Designing a minibinder against a bacterial hydrogenase maturation protease

The target is a bacterial hydrogenase maturation protease, with the sequence MTVNTNKILIFGYGNPGRQDDGLGIFFVEELEKWAKLNNLTNITFDSDYQINAETAYDMSLHDRVVFVDASKHGKEPFEISDIGAADTISFSTHAMSPGSVVSLCAELYNKNPAAQLLAIRGYEWEVNENMTGQAGKNLMEALSFFQKDLSGG

The starting binder is QLSVAELYALIERYEAEGDPPATIFAMAMLLENPGLPPEEREAFKAQFRAFLKANPPRMRRRRRRRRRQ

A model of the two together, with the target as the first chain:
């Protein structure tokens, strides 16, 4: 018998000042409220504008990691995919891809948590406008799915 | 494409300027550089881990707002 207290990191990213680009941030915010109401203590919630290299350390402390972002062209209402280590670490000005940070976690910390990307479909990206109604519905669908997942796991 | 020597120079410069995001960027590029010898790689990984520990992201507003330190 294995005692499995599955430590989970849920990391949402994006720009909440650009309508649906805030979906990852809003997901984490709402799921954290739910987790606290349900006394789930094995989950760490975090968010930022982007994934940073420092996220690799946070990943190394967990058994499962879920990155959450908005997708412009992804499957409605949302899509979950497994993230493998990238062949190379790619790095734009200040951001890492999920695959790159998985690779960095392996390289620096010798840890390979189970990593997934939750991509929530968005539609509009204007500065200083509210999230679209349909993106809000997609967010609710993704929240419902993960609440069931986290309750049954 | 920057060489190992050029990347070490960038790391040194960015550290001196007190710019952790730029330093981390250069360190990540060096870690991926195939010219980094295996024996230097392990020492560099330790340096990189130490730097990340000493320089947590200041822009984690949600984490700071939700957790006390």
């Amino acid at each position: 018998m294995t005692v499995n207290t599955n430590k989970i990191l849920i990391f949402g990213y994006g720009n909440p000042g650009r309508q649906d680009d805030g979906l990852g941030i809003f997901f984490v915010e709402e799921l954290e409220k739910w987790a606290k109401l349900n006394n789930l203590t094995n989950i760490t919630f975090d968010s930022d504008y982007q994934i940073n290299a420092e996220t690799a350390y946070d990943m190394s402390l967990h058994d499962r990691v879920v990155f959450v972002d908005a997708s412009k062209h992804g499957k409605e209402p949302f899509e979950i995919s497994d993230i493998g280590a990238a062949d190379t670490i790619s790095f734009s000005t200040h951001a890492m891809s999920p695959g790159s940070v998985v690779s960095l976690c392996a390289e620096l910390y010798n840890k390979n948590p189970a990593a997934q990307l939750l991509a929530i479909r968005g539609y509009e990206w204007e500065v200083n406008e509210n999230m679209t109604g349909q993106a809000g519905k997609n967010l609710m669908e993704a929240l419902s799915f993960f609440q069931k997942d986290l309750s049954g796991g | 494409q920057l060489s190992v020597a050029e990347l070490y120079a960038l790391i040194e410069r960015y550290e001196a300027e007190g710019d952790p995001p730029a330093t981390i960027f250069a360190m990540a590029m060096l870690l991926e550089n195939p010219g980094l010898p295996p024996e230097e790689r392990e020492a560099f990984k330790a340096q990189f881990r130490a730097f990340l520990k000493a320089n947590p992201p200041r822009m984690r507003r949600r984490r700071r707002r939700r957790r006390r330190q």

All structures and binding effects described here are computed, and none has been measured.

The first variant combines Glu32Pro and Arg49Tyr, and predicted binding is reduced. In the starting design, binder Glu32 lies against target Thr88 and Ile89 and hydrogen bonds to the Ile89 backbone. Binder Arg49 touches target Leu108 and Tyr109 and hydrogen bonds to the Leu108 backbone. The variant cannot be placed reliably on the target. Proline may disturb the binder's second helix, and tyrosine may not reproduce the arginine's hydrogen bond, but the two effects cannot be separated.

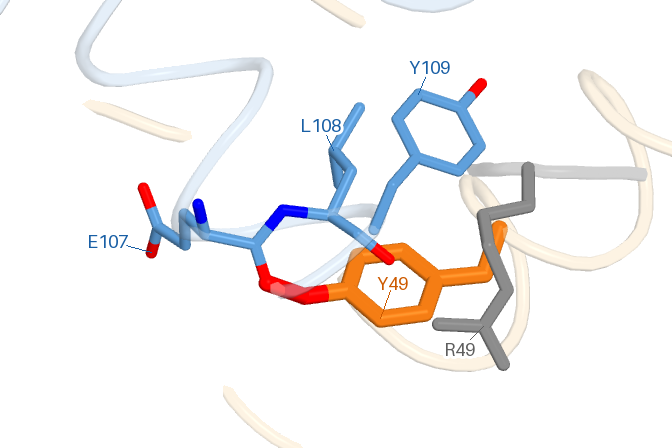
Arg49Tyr near target Glu107, Leu108 and Tyr109, with the old side chain in gray, the new one in orange and target residues in blue. Here and below, any dashes link polar atoms that lie close in one sampled model; the discussion ignores those that don't recur across predictions.

Ile24Glu, Phe48Ile and Arg62Ala together score below the running best, which is still the starting design. Binder Ile24 originally meets target Glu54, Phe48 covers target Leu104 and Leu108, and Arg62 forms a salt bridge with target Glu32. No dependable binding position emerges. Placing one acid beside another and shrinking a hydrophobic contact are both plausible costs.

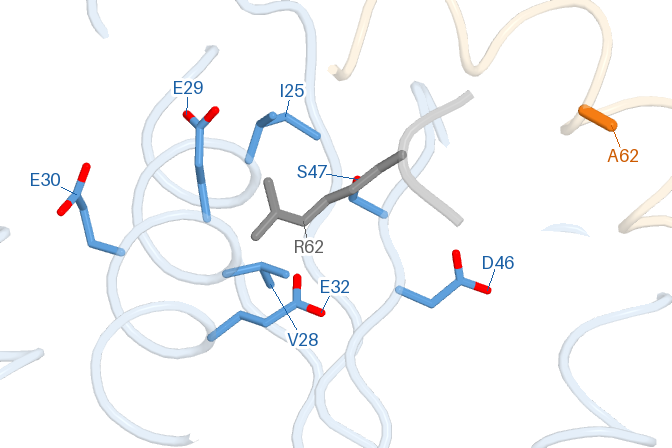
Arg62Ala, overlaid on the earlier pose, near target Glu32, Asp46 and Ser47.

With Arg49Met and Arg62Asn, computed binding goes down. The binder's placement becomes uncertain. Methionine could still lie against target Leu108 but cannot donate the hydrogen bond to its backbone, and neutral asparagine cannot replace the salt bridge to target Glu32.

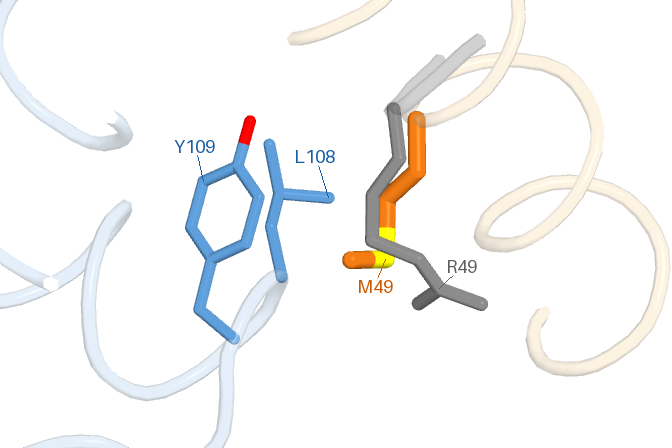
Arg49Met, overlaid on the earlier pose, beside target Leu108 and Tyr109.

Phe25Asn, Arg60Lys and Arg62Glu leave predicted binding about unchanged. The binder shifts, and Asn25 only grazes target Phe91, where the phenylalanine had packed. Lys60 and Glu62 make no lasting contact in place of the salt bridges to target Asp46 and Glu32. The contacts do not explain why these losses cost so little, though those bridges may not be essential. The edits are not kept.

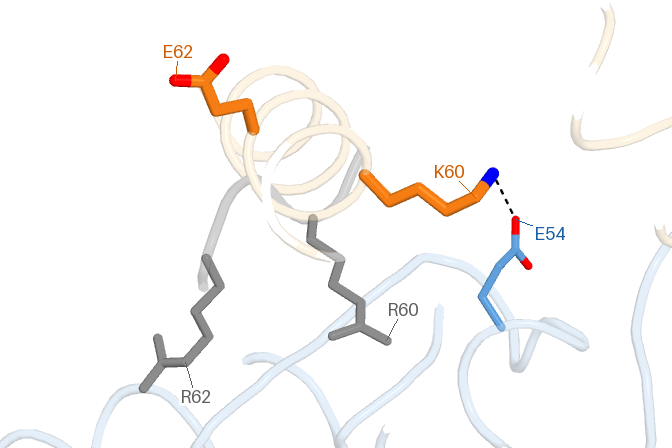
Arg62Glu and Arg60Lys near target Glu54, with the old binder overlaid on the new pose.

Leu52Phe on its own is expected to hurt binding. Binder Leu52, in the third helix, rests against target Glu54, and with phenylalanine there the model finds no convincing way to dock the binder. The rigid ring may fit this spot less well than leucine does.

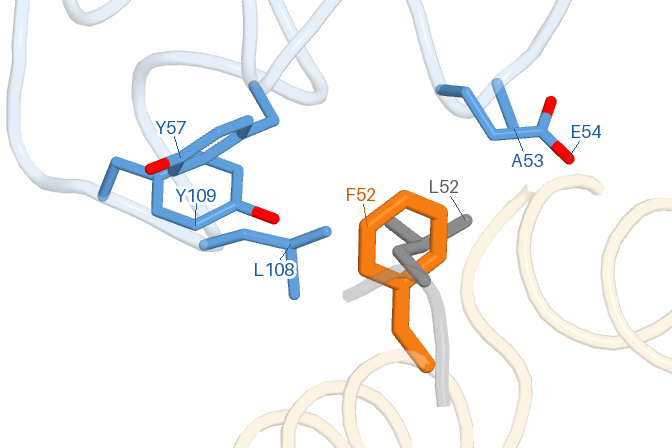
Leu52Phe near target Ala53, Glu54 and Tyr57.

For Phe48Met, Arg60Asp and Arg65Tyr, predicted binding is weaker. The edits remove the ring over target Leu104 and Leu108, reverse the charge facing target Asp46, and replace an arginine that only brushes target Glu29. The resulting pose is too uncertain to show which change matters.

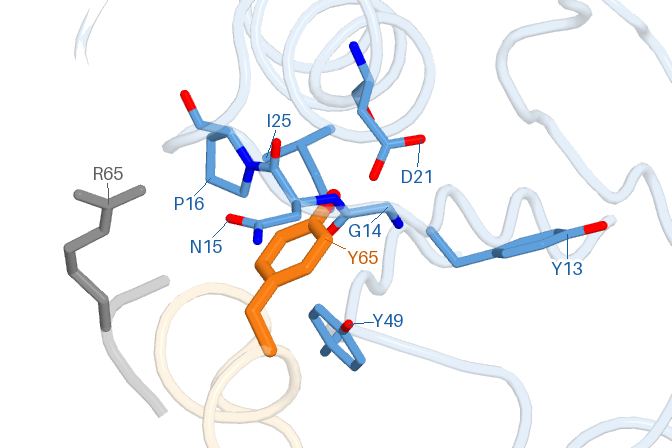
Arg65Tyr, overlaid on the earlier pose, near target Pro16, Ile25 and Tyr49.

A variant carrying Leu52His and Arg66Asn scores below the running best. It has no well-defined position on the target. Binder Arg66 had no stable contact to lose, so suspicion falls on position 52, where a ring again replaces the leucine beside target Glu54.

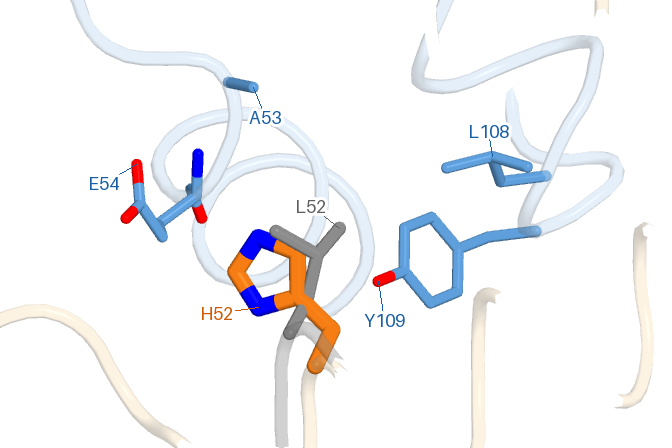
Leu52His, overlaid on the earlier pose, near target Ala53, Glu54 and Leu108.

When Leu52Phe is paired with Pro57Asp, computed binding goes down. Both original residues touch target Glu54, and the variant again fails to dock reliably. Aspartate could repel that glutamate, but Leu52Phe has this effect alone, so little is learned about position 57.

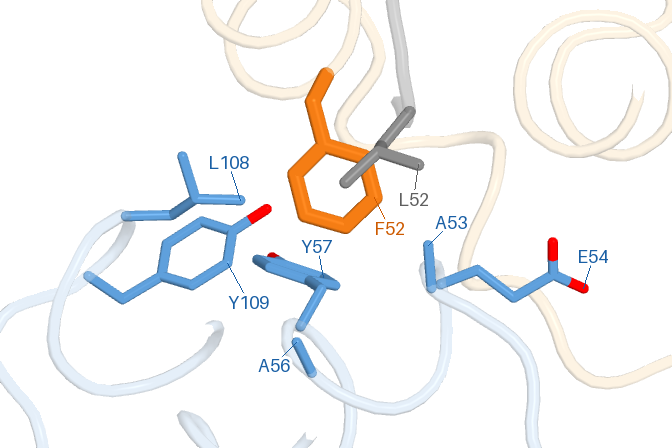
Leu52Phe near target Glu54, Ala56 and Tyr57.

Glu32Gln with Phe48Lys reduces predicted binding. The model cannot settle on a placement. Glutamine could in principle keep the hydrogen bond to the target Ile89 backbone, whereas lysine brings a charge to target Leu104 and Leu108, which makes it the likelier cause.

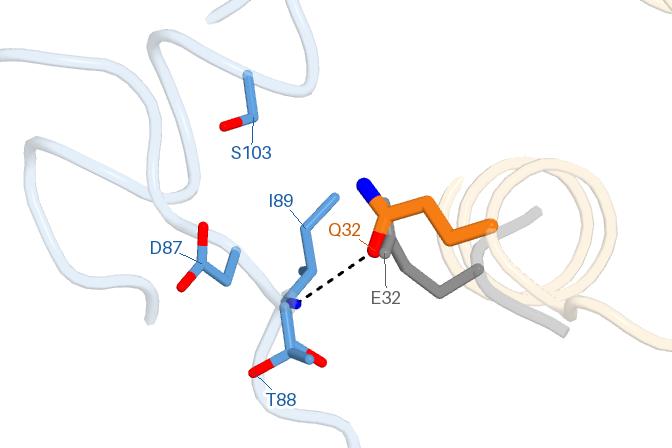
Glu32Gln near target Thr88, Ile89 and Ser103.

Phe48Tyr, Leu52Lys and Arg62His are together expected to hurt binding. They make two hydrophobic contact residues more polar, those facing target Leu104, Leu108 and Glu54, and replace the arginine that pairs with target Glu32. Without a trustworthy pose, the loss cannot be assigned to any one edit.

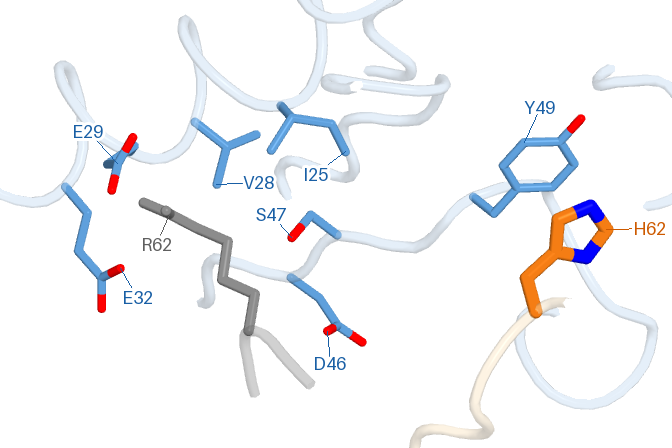
Arg62His, overlaid on the earlier pose, near target Glu29, Glu32 and Asp46.

With the single edit Glu32Leu, predicted binding is improved. The glutamate's hydrogen bond to the target Ile89 backbone is gone, and the leucine instead nestles among target Ile89, Phe91, Ser100, Ser103 and Leu104. The binder shifts, bringing its Ala28 onto target Leu104 and its Met29 onto Phe91, while its Leu52 leaves Glu54. This largely nonpolar patch probably suits leucine because it can be covered without burying a charge. The variant becomes the running best.

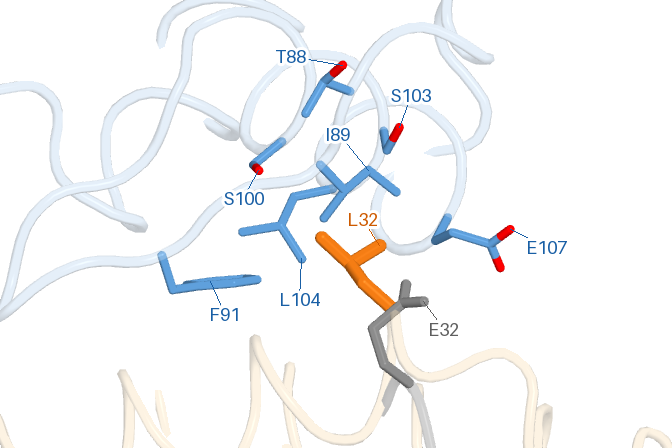
Glu32Leu among target Ile89, Phe91, Ser100, Ser103 and Leu104.

Adding Leu31Lys and Arg49His makes predicted binding much weaker. Binder Leu31 had been lying against target Glu107 and Leu108, and Arg49 had been hydrogen bonding to the Leu108 backbone. The variant has no reliable pose. Lysine may be a poor cover for Leu108 even with a glutamate nearby, and histidine may be too short to reach the backbone.

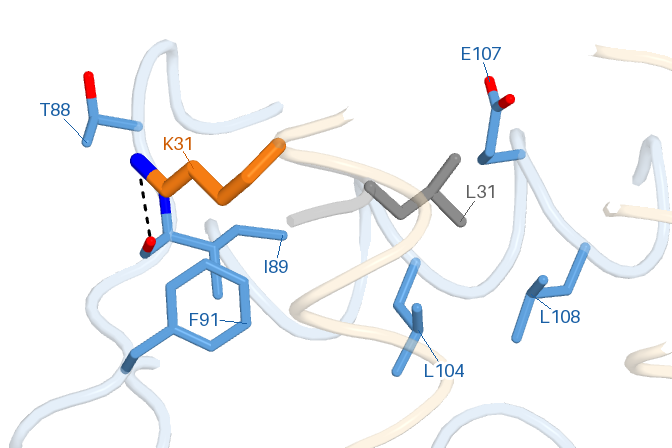
Leu31Lys near target Leu104, Glu107 and Leu108.

Met29Lys, Pro56Ile and Arg60Lys together score far above the running best. Lys29 stays against target Phe91, as the methionine did. Positions 56 and 60 had no lasting contacts in the running best, but now Ile56 packs against target Glu54 and Tyr57, and Lys60 forms a salt bridge with target Asp58. The binder moves again, so that its Ile24 meets target Ala53, Phe25 reaches Thr93 and Leu52 returns to Glu54, while Ala28 leaves Phe91.

Replacing proline may also steady the third helix. Arg60Lys made no such bridge in the earlier variant that contained it, so its value probably depends on the pose, and no edit can take sole credit. All three are carried forward.

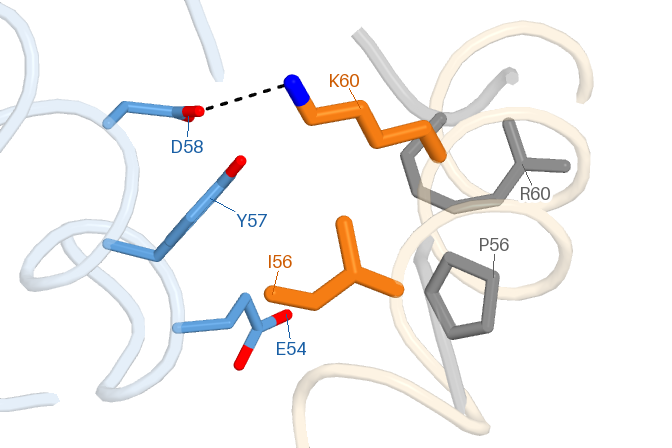
Arg60Lys and Pro56Ile beside target Glu54, Tyr57 and Asp58, with the old binder overlaid on the new pose.

With Lys29Tyr and Met59Arg, computed binding goes down sharply. Tyr29 keeps the contact with target Phe91 and adds Ile89, but Arg59 loses the methionine's hold on target Glu54 despite its complementary charge. Binder Phe25 also leaves target Thr93, and binder Arg63 and Arg67 lose their salt bridges to Asp46. Position 59 seems to serve better as a nonpolar contact, although either edit could be responsible.

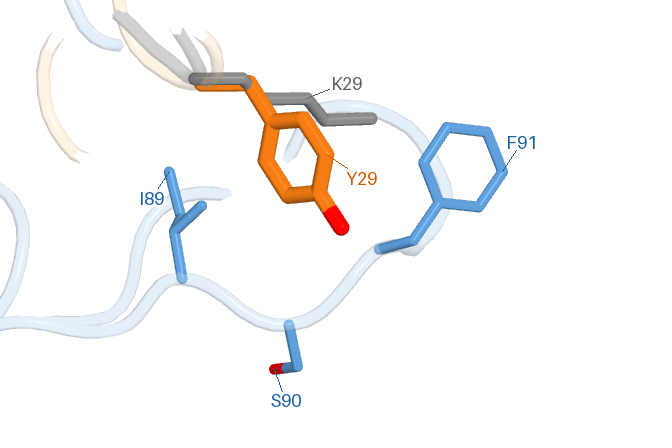
Lys29Tyr beside target Ile89, Ser90 and Phe91.

Leu32Val, Ile56Gly and Lys60Leu greatly reduce predicted binding. Val32 reaches only target Ile89, where leucine had touched Phe91, Ser100, Ser103 and Leu104. Gly56 has no side chain to offer target Glu54 and Tyr57, and Leu60 cannot pair with Asp58. The binder shifts and picks up contacts through Ile24, Ala28 and Lys45, but these apparently do not make up for the losses.

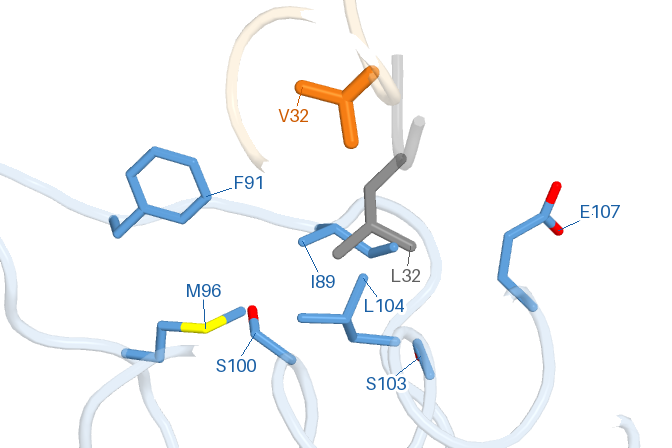
Leu32Val near target Ile89, Phe91, Ser103 and Leu104.

For Ala28Leu with Met59Leu, predicted binding is stronger. Binder Ala28 had touched target Met96 and Leu104, and the larger leucine spans Phe91 and Leu104, plausibly filling more of the hydrophobic patch. Leu59 keeps the contact with target Glu54. Binder Lys45 gains target Leu108 and Lys53 gains Tyr57, while Ile24 leaves Ala53 and Phe25 leaves Ala95 and Met96. Neither edit is tried alone, and both pass into the running best.

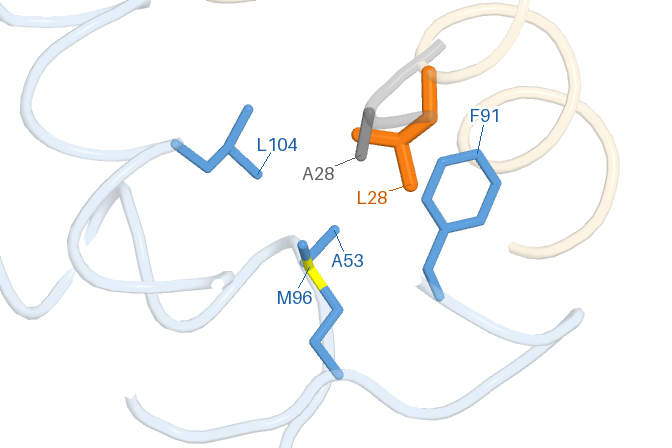
Ala28Leu among target Phe91, Met96 and Leu104.

Phe48Tyr, Leu59Met and Arg66Pro score far below the running best. Tyr48 still touches target Leu108, and Met59 still touches Glu54. Pro66 trades a salt bridge with target Asp48 for packing against Pro16, Ile25, Asp48 and Tyr49. Some contacts appear elsewhere, but binder Leu31, Arg49 and Lys53 lose their packing against target Glu107, Leu108 and Tyr57, respectively. A hydroxyl beside Leu108 or a proline in the helix could be at fault, and the contacts do not settle which.

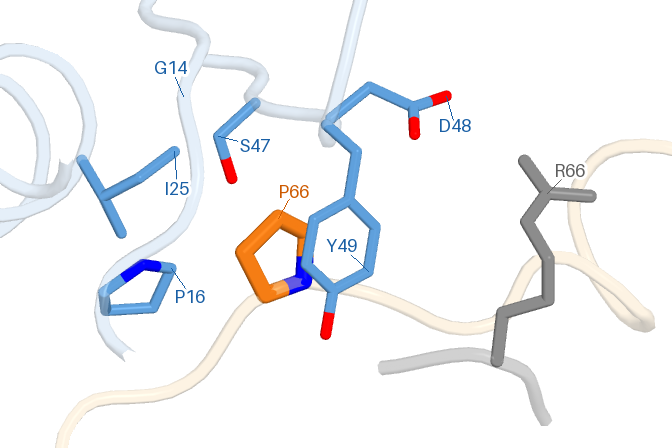
Arg66Pro near target Pro16, Ile25, Asp48 and Tyr49, with the old binder overlaid on the new pose.

The best design overall carries Ala28Leu, Met29Lys, Glu32Leu, Pro56Ile, Met59Leu and Arg60Lys. Its predicted binding is far stronger than that of the starting design, and its interface is modelled with confidence. Its sequence is QLSVAELYALIERYEAEGDPPATIFAMLKLLLNPGLPPEEREAFKAQFRAFLKANIPRLKRRRRRRRRQ

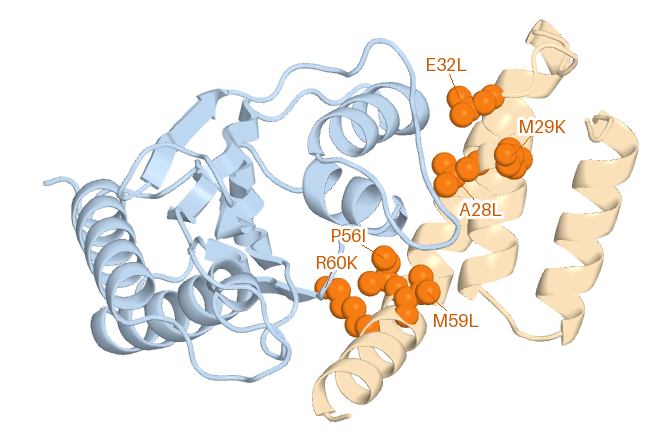
The whole final complex, with the target in pale blue, the binder in pale orange and side chains that differ from the start as orange spheres.

The predictions favor a binder that covers target Ile89, Phe91 and Leu104 with nonpolar side chains from its second helix. Leucine at binder position 32 has the most direct support, with Leu28, Phe25 and Lys29 joining it around Phe91. At target Glu107 and Leu108, they favor keeping binder Leu31 and Phe48, along with long basic residues: Arg41 and Lys45 for salt bridges to Glu107, and Arg49 for a hydrogen bond to the Leu108 backbone. Target Glu54, though acidic, is best met in these models by aliphatic residues at 52, 56 and 59, with Ile56 also covering Tyr57. Positive charge is favored farther along the helix, where binder Lys60 pairs with target Asp58, and Arg63 and Arg66 serve Asp46 and Asp48.

The predictions argue against a ring at binder position 52, shown directly for phenylalanine. Less certainly, because the edits came in combination, they disfavor replacing Phe48 or Arg49, shrinking residues 32 or 56, putting a charge at 31 or 59, and introducing proline into the contacting helices.